# Substitutions in an antibody Fv against a sucrose phosphatase-like protein

The target is a sucrose phosphatase-like domain-containing protein from Verrucomicrobiae.

Target sequence: MNLAFDIDDTITAKPDLFAGLSSALGVKKVLIVSSRGNSEESRRLTLAELENYGIRHSGLYLLEDGQEARNRCPHLDLNWYKKYLWQKVEICQREKIDVVFEDDEKVIALFHRFAPEILVMQVRQGRGDRP

Starting Fv, numbered sequentially along each chain: VH: EVQLVESGGGLVQPGGSLRLSCAASGFTSRHASTHWVRQAPGKGLEWVGAIFDGAGFKNYADSVKGRFTISADTSKNTAYLQMNSLRAEDTAVYYCAREPLKTPDDMNLYWGQGTLVTVSS VL: DIQMTQSPSSLSASVGDRVTITCRASQVINDDLAWYQQKPGKAPKLLIYAASKLESGVPSRFSGSGSGTDFTLTISSLQPEDFATYYCQQYNDFKYTFGQGTKVEIK

The predicted pose of the binder on its target:
């Protein structure tokens, strides 16, 4: 089984849970897929944070920013931000992910629309409408 | 409660520089964008530019590109607008607006009260 | 850049009138359109997003319609507190743009 985890408000909401899932029997691949900044410093800090949580992972994808990355999205009806988020769907399909853990309703909607074969597990914070 | 407070406005001569600040409180989301919108006296709203805190990328209106720079300090929950080579037509009230991006809504901008910038001899 | 054109630029109306304001985009923006109300000396206030979705706390007399390039804000029965300037704004592209505004004045 191939898993993908978001970081903020997913791993960070329940770090012990995701550490356990990352080492569970039957899990072959765990990818971390995040809309954190994709600089070398952001990558270094993020990898250190994952290590501190005890997350066993097969790799870290930080989404690419800028117009060139958004232009690779083939879905012209998406606005700029949804084209940026669509990278998560592309990565998970290409990497043959079976289950995605996500808190962001926009990302969840993109998976439901463009990757119905991938099971999406929503991590809820119990916060309702919050800025 | 969420709150945005702009500061740093004032009177400046043409060709001068000014730095505006937008201090945010009550936001806990790491993924947000901060927009600057200006309104000249008696005129409509003009989008100036934005920074996306999570990924750090920026965009600007053509009227200010090359003269204005947006930045953010996430440790202070503050965004900045550095304005250089100011012109009389830059005279306006400058608003900051923050869009929390991990919300169920497609659009939700929270606005500050604005700070006045006057560019005059 | 996506140009947003509002019509009319101003109108005069009485309390109780039905008011209609239009906004046209220079290219297809699907439903990525917001409407704002602004009173003198105040920041803009969001009324409508996604072309037709009412922001929390906004009275039900406000409604939005349209998709693609042509959009309408309707106030079904104008109230004294509705005399203000209204702006449309697109967020389909990261270079957000506003319409020129429509001033609604008391007749």
């Amino acid at each position: 089984m191939n898993l993908a985890f978001d970081i903020d408000d997913t791993i960070t909401a329940k770090p012990d849970l995701f550490a356990g899932l990352s080492s569970a029997l039957g899990v072959k691949k765990v990818l971390i897929v995040s809309s954190r900044g994709n600089s070398e410093e952001s990558r270094r800090l993020t990898l250190a944070e994952l290590e501190n949580y005890g997350i066993r992972h097969s790799g870290l994808y930080l989404l690419e920013d800028g117009q060139e990355a958004r232009n690779r999205c083939p879905h012209l009806d998406l606005n700029w931000y949804k084209k940026y988020l669509w990278q998560k769907v592309e990565i998970c399909q290409r990497e043959k992910i079976d289950v995605v853990f996500e808190d962001d309703e926009k990302v969840i909607a993109l998976f439901h629309r463009f990757a119905p074969e991938i099971l999406v597990m929503q991590v809820r914070q119990g916060r309702g409408d919050r800025p | 409660e969420v709150q945005l407070v702009e500061s740093g406005g004032g009177l400046v001569q043409p060709g001068g520089s000014l730095r505006l600040s937008c201090a945010a409180s009550g936001f806990t989301s790491r993924h947000a964008s901060t927009h600057w919108v200006r309104q000249a006296p008696g005129k409509g709203l003009e989008w100036v530019g934005a920074i996306f805190d999570g990924a750090g990328f920026k965009n600007y209106a053509d009227s200010v590109k090359g003269r204005f720079t947006i930045s953010a300090d996430t440790s202070k929950n503050t965004a900045y607008l550095q304005m250089n080579s100011l012109r009389a037509e830059d005279t306006a009230v400058y608003y900051c607006a923050r869009e929390p991006l991990k919300t169920p809504d497609d659009m939700n901008l929270y606005w500050g009260q604005g700070t006045l910038v006057t560019v005059s001899s | 850049d996506i140009q947003m054109t509002q019509s009319p630029s101003s109108l005069s109306a009485s309390v109780g009138d039905r008011v209609t304001i239009t906004c046209r985009a220079s290219q297809v923006i699907n439903d990525d359109l917001a409407w704002y109300q602004q009173k003198p000396g105040k920041a803009p206030k969001l009324l409508i997003y996604a072309a037709s979705k009412l922001e929390s706390g906004v009275p039900s007399r406000f409604s939005g319609s349209g998709s693609g390039t042509d959009f309408t804000l309707t106030i079904s029965s104008l109230q004294p507190e509705d005399f203000a300037t209204y702006y449309c704004q697109q967020y389909n592209d990261f270079k957000y743009t506003f319409g020129q505004g429509t001033k609604v004045e008391i007749k």

All structures here are models, and all binding effects are predicted from them rather than measured.

## Heavy F57H

Heavy F57, in CDR-H2, packs against target D65, W80 and Y84. Predicted binding of the F57H mutant is level with the starting design, which remains the baseline. Histidine keeps only the D65 contact, suggesting that aromatic packing here is dispensable.

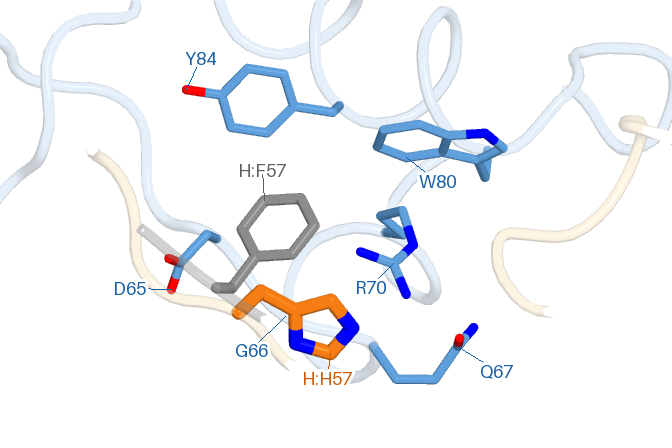
Heavy F57H near target D65, W80 and Y84, with the old side chain gray, the new one orange and target residues blue. The close-ups each come from a single predicted structure, whose polar contacts are dashed; a bond that most other predictions lack is treated as absent in the text.

## Light N30R

Light N30, in CDR-L1, hydrogen-bonds to the backbone of target D77. Next to the baseline, the N30R mutant is predicted to bind worse. Arginine rests against D77 without a salt bridge, so it may surrender the hydrogen bond for little return.

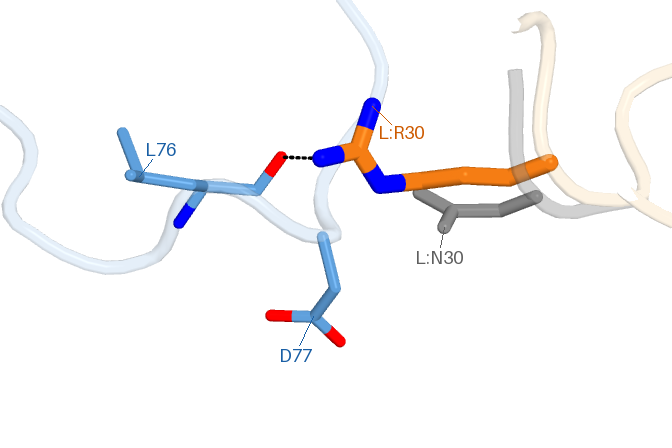
Light N30R beside target L76 and D77.

## Heavy K102S + light N92Y

Heavy K102, in CDR-H3, forms salt bridges with target D6 and D103, hydrogen-bonds to the D8 backbone and packs against D103 and D104. Light N92, in CDR-L3, shares a backbone hydrogen bond with target W80. In the model, this mutant is the far weaker binder.

Light Y92 keeps its backbone bond and adds contacts with target L76 and N79, but serine only grazes the target and the pose shifts. Removing a positive charge from an acidic pocket is the likely cause, though the pair does not isolate it.

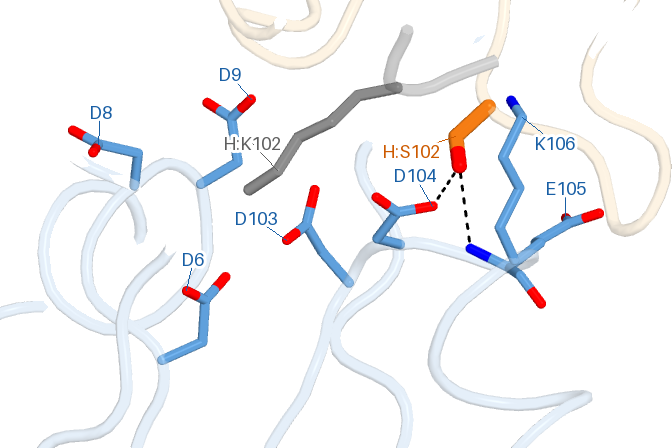
Heavy K102S among target D6, D8, D9, D103 and D104.

## Heavy D105A

Heavy D105, in CDR-H3, hydrogen-bonds through its backbone to target K106. The predicted result for D105A is parity with the baseline. Alanine makes the same bond, which probably explains the tolerance.

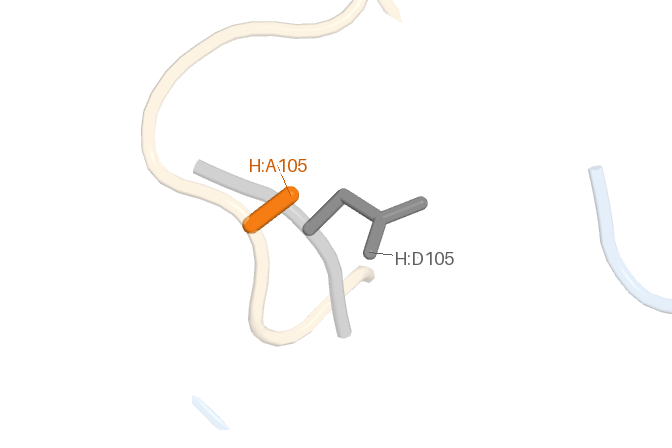
Heavy D105A, with no target residue close enough to be drawn.

## Heavy T28A + heavy H31N

In CDR-H1, heavy T28 brushes target R127 and R130, while heavy H31 packs against target D8 and hydrogen-bonds to S35. The mutant is expected to bind about as well as the baseline. Alanine makes no lasting contact and asparagine only skims S35, so these side chains appear to contribute little.

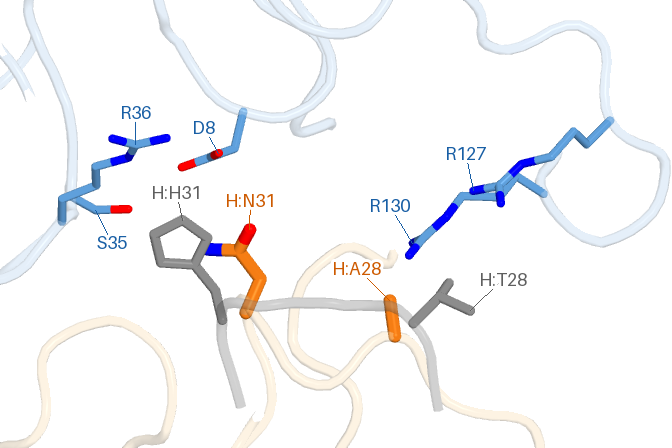
Heavy T28A and H31N near target D8, S35, R127 and R130.

## Heavy F57D + light Y96P

Heavy F57 lies against target D65, W80 and Y84, and light Y96, in CDR-L3, packs and hydrogen-bonds with W80. The mutant is predicted to be neither stronger nor weaker than the baseline. Yet aspartate puts a like charge beside target D65, proline loses W80 and the pose shifts. The contacts do not explain this tolerance.

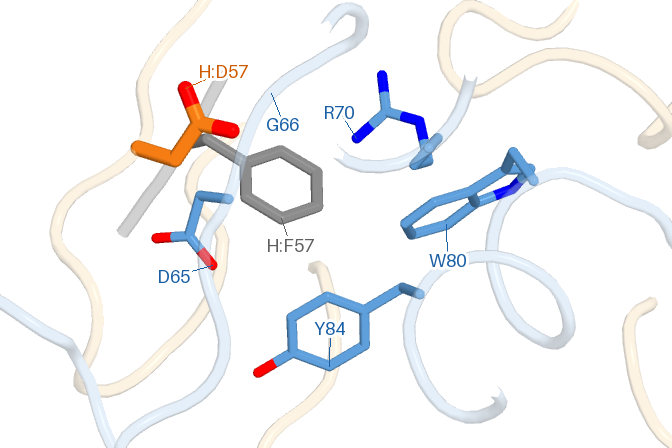
Heavy F57D near target D65, W80 and Y84.

## Heavy F57L + heavy T103G

Heavy F57 contacts target D65, W80 and Y84, and heavy T103, in CDR-H3, makes a backbone hydrogen bond to target K106. Predicted binding shows a gain, and this mutant becomes the baseline.

Leucine preserves the phenylalanine's contacts. Glycine bonds through its backbone to both target D104 and K106, and heavy P104 now packs against target E105. Glycine's flexibility may let the loop settle closer, but neither substitution can be credited alone.

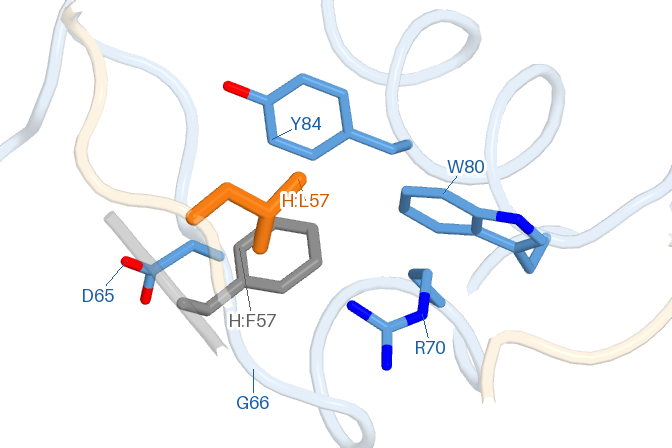
Heavy F57L near target D65, W80 and Y84.

## Heavy R30T + light Y96N

Heavy R30, in CDR-H1, now forms a salt bridge with target D8 but also lies near the positive R36. Light Y96 packs and hydrogen-bonds with target W80. The mutant is modelled to bind about as well as the baseline. Threonine scarcely reaches D8, and asparagine loses W80. Relief of repulsion and a restored bond from heavy H31 to target S35 may offset these losses.

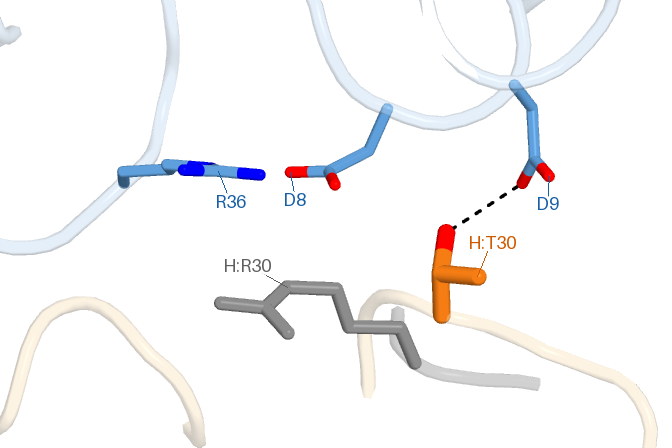
Heavy R30T near target D8, D9 and R36.

## Heavy T28E + light F94I

Heavy T28 has no lasting contact in this baseline, and light F94, in CDR-L3, packs against target W80. The mutant is computed to be neither the stronger nor the weaker binder. Glutamate finds no partner, and isoleucine still meets W80, although light Y96 loses its hydrogen bond there. A nonaromatic hydrophobe seems sufficient at light 94.

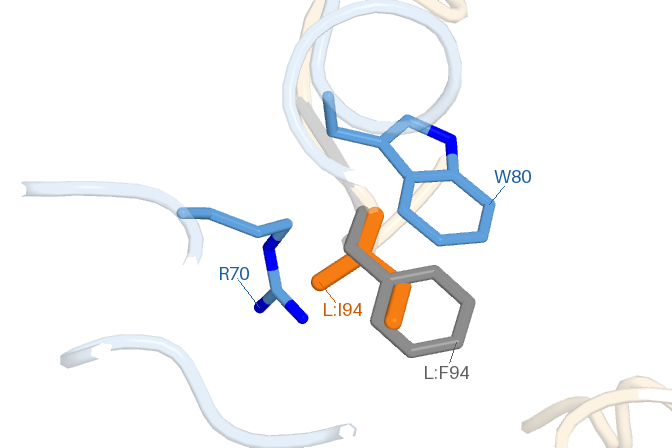
Light F94I near target R70 and W80.

## Heavy L101E + light F94M

Heavy L101, in CDR-H3, packs against target Y81 and makes a backbone hydrogen bond to K106, while light F94 touches target W80. The prediction is a large loss relative to the baseline.

Methionine still packs against W80, but glutamate holds no contact, the pose shifts and light D32 separates from target N79. Since light 94 tolerates isoleucine, the likelier cause is a charge replacing leucine against an aromatic surface, though this is not tested alone.

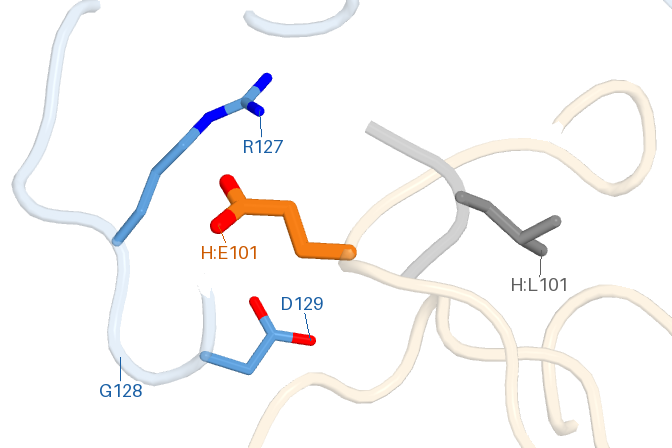
Heavy L101E, with the old binder laid onto the new pose, near target R127, G128 and D129.

## Heavy L57V

Heavy L57 packs against target D65, W80 and Y84. The L57V mutant is predicted to bind about as well as the baseline. The shorter valine reaches only D65, which heavy A55 now also touches. Again, contact from position 57 to the target's aromatic rings appears optional.

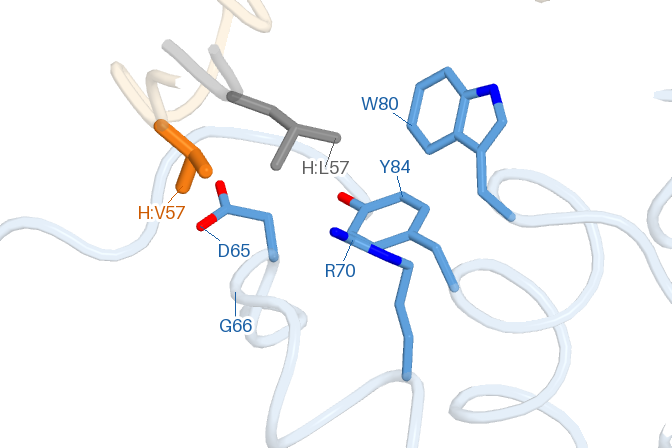
Heavy L57V near target D65, W80 and Y84.

## Heavy L57H + light N30Y

Heavy L57 touches target D65, W80 and Y84, and light N30 hydrogen-bonds to the target D77 backbone. This mutant is the stronger binder in the model and becomes the baseline.

Histidine packs against target D65 and G66 and makes a backbone hydrogen bond to D65. Tyrosine lies against target L76 and D77, and its ring may repay the lost hydrogen bond in a way arginine does not. Histidine alone is neutral in the starting design, which points toward tyrosine, but the background differs and the credit remains shared.

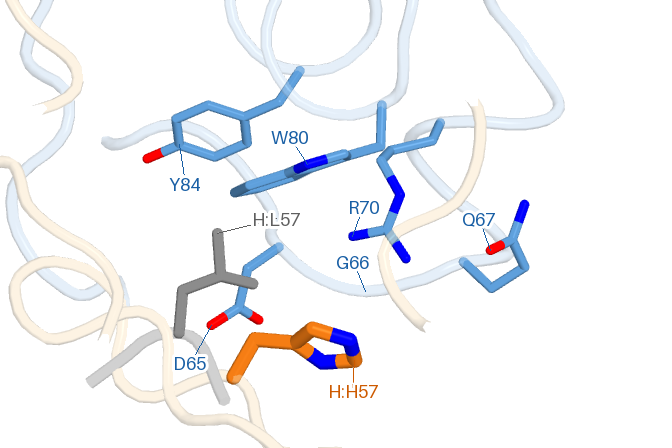
Heavy L57H near target D65, G66, W80 and Y84.

## Heavy F52P + heavy G103K

Heavy F52, in CDR-H2, packs against target W80, Y81 and Y84, and heavy G103 makes backbone bonds to target D104 and K106. Predicted binding falls below the baseline. Proline retains only W80, lysine retains only K106, and neighboring heavy K102 loses its contacts with target D8 and D104. Reduced aromatic packing, a less pliable CDR-H3 or both could be responsible.

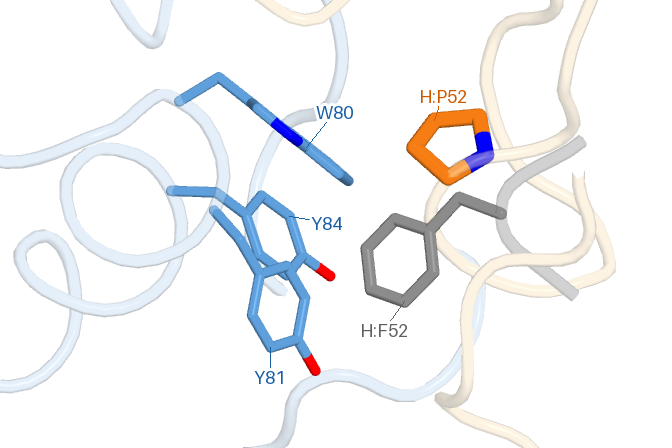
Heavy F52P beside target W80, Y81 and Y84.

## Heavy A55F

Heavy A55, in CDR-H2, packs against target D65. Next to the baseline, the A55F mutant is expected to bind worse. Phenylalanine lies against target R36 and G37 instead, and heavy H57 loses its D65 hydrogen bond and G66 contact. The bulky ring probably disturbs the loop's fit.

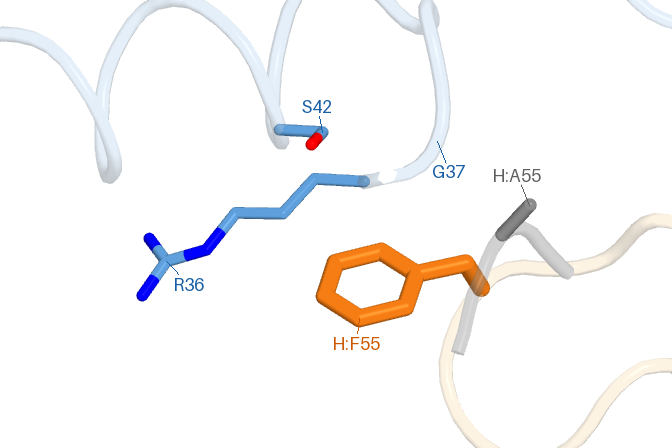
Heavy A55F, with the old binder laid onto the new pose, near target R36, G37 and S42.

## Light N92Y

Light N92 shares a backbone hydrogen bond with target W80. The N92Y mutant is the stronger predicted binder and becomes the baseline.

Tyrosine keeps that bond, packs against target L76, L78 and N79, and hydrogen-bonds to K83 and the L76 backbone. Light D32 also regains its bond to target N79. A ring tipped with a hydroxyl seems to suit this partly hydrophobic, partly polar surface. The result also suggests that heavy K102S drives the loss when the two are paired.

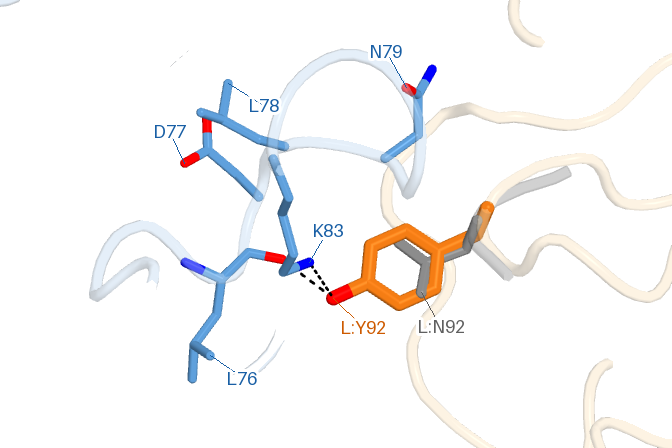
Light N92Y against target L76, D77, L78, N79 and K83.

## The resulting design and what the target favors

The best design carries heavy F57H + heavy T103G + light N30Y + light N92Y. It is predicted to bind far better than the start, with a confidently modelled interface.

Its sequence: VH: EVQLVESGGGLVQPGGSLRLSCAASGFTSRHASTHWVRQAPGKGLEWVGAIFDGAGHKNYADSVKGRFTISADTSKNTAYLQMNSLRAEDTAVYYCAREPLKGPDDMNLYWGQGTLVTVSS VL: DIQMTQSPSSLSASVGDRVTITCRASQVIYDDLAWYQQKPGKAPKLLIYAASKLESGVPSRFSGSGSGTDFTLTISSLQPEDFATYYCQQYYDFKYTFGQGTKVEIK

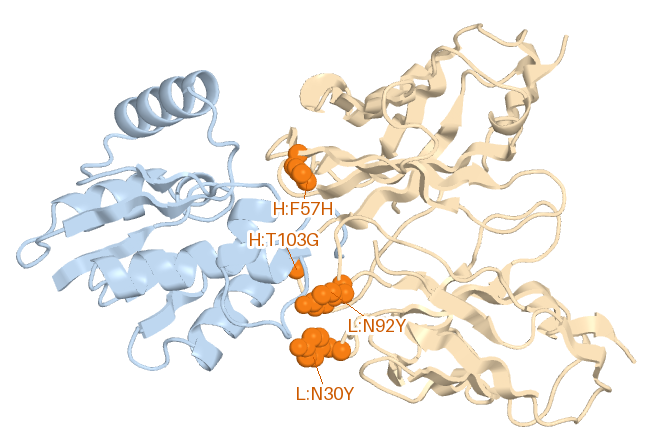
The final complex, with the target pale blue, the binder pale orange and side chains that differ from the start as orange spheres.

The predictions favor a lysine at heavy 102, reaching into the target's acidic pocket around D8, D9 and D103. They favor hydrophobic side chains at heavy 52 and 101 against target W80 and Y81, and glycine at heavy 103 for backbone bonds to target D104 and K106. These preferences all rest on paired substitutions.

Along target L76 to N79, the models favor tyrosines on the light chain, clearly at 92 and probably at 30. Heavy 28, 30, 31, 57 and 105 and light 94 and 96 tolerate the replacements tried, even where contacts are lost.

The predictions argue against bulk at heavy 55 and arginine at light 30. With less certainty about the individual cause, they also argue against removing the charge at heavy 102, placing an acid at heavy 101, and combining proline at heavy 52 with lysine at heavy 103.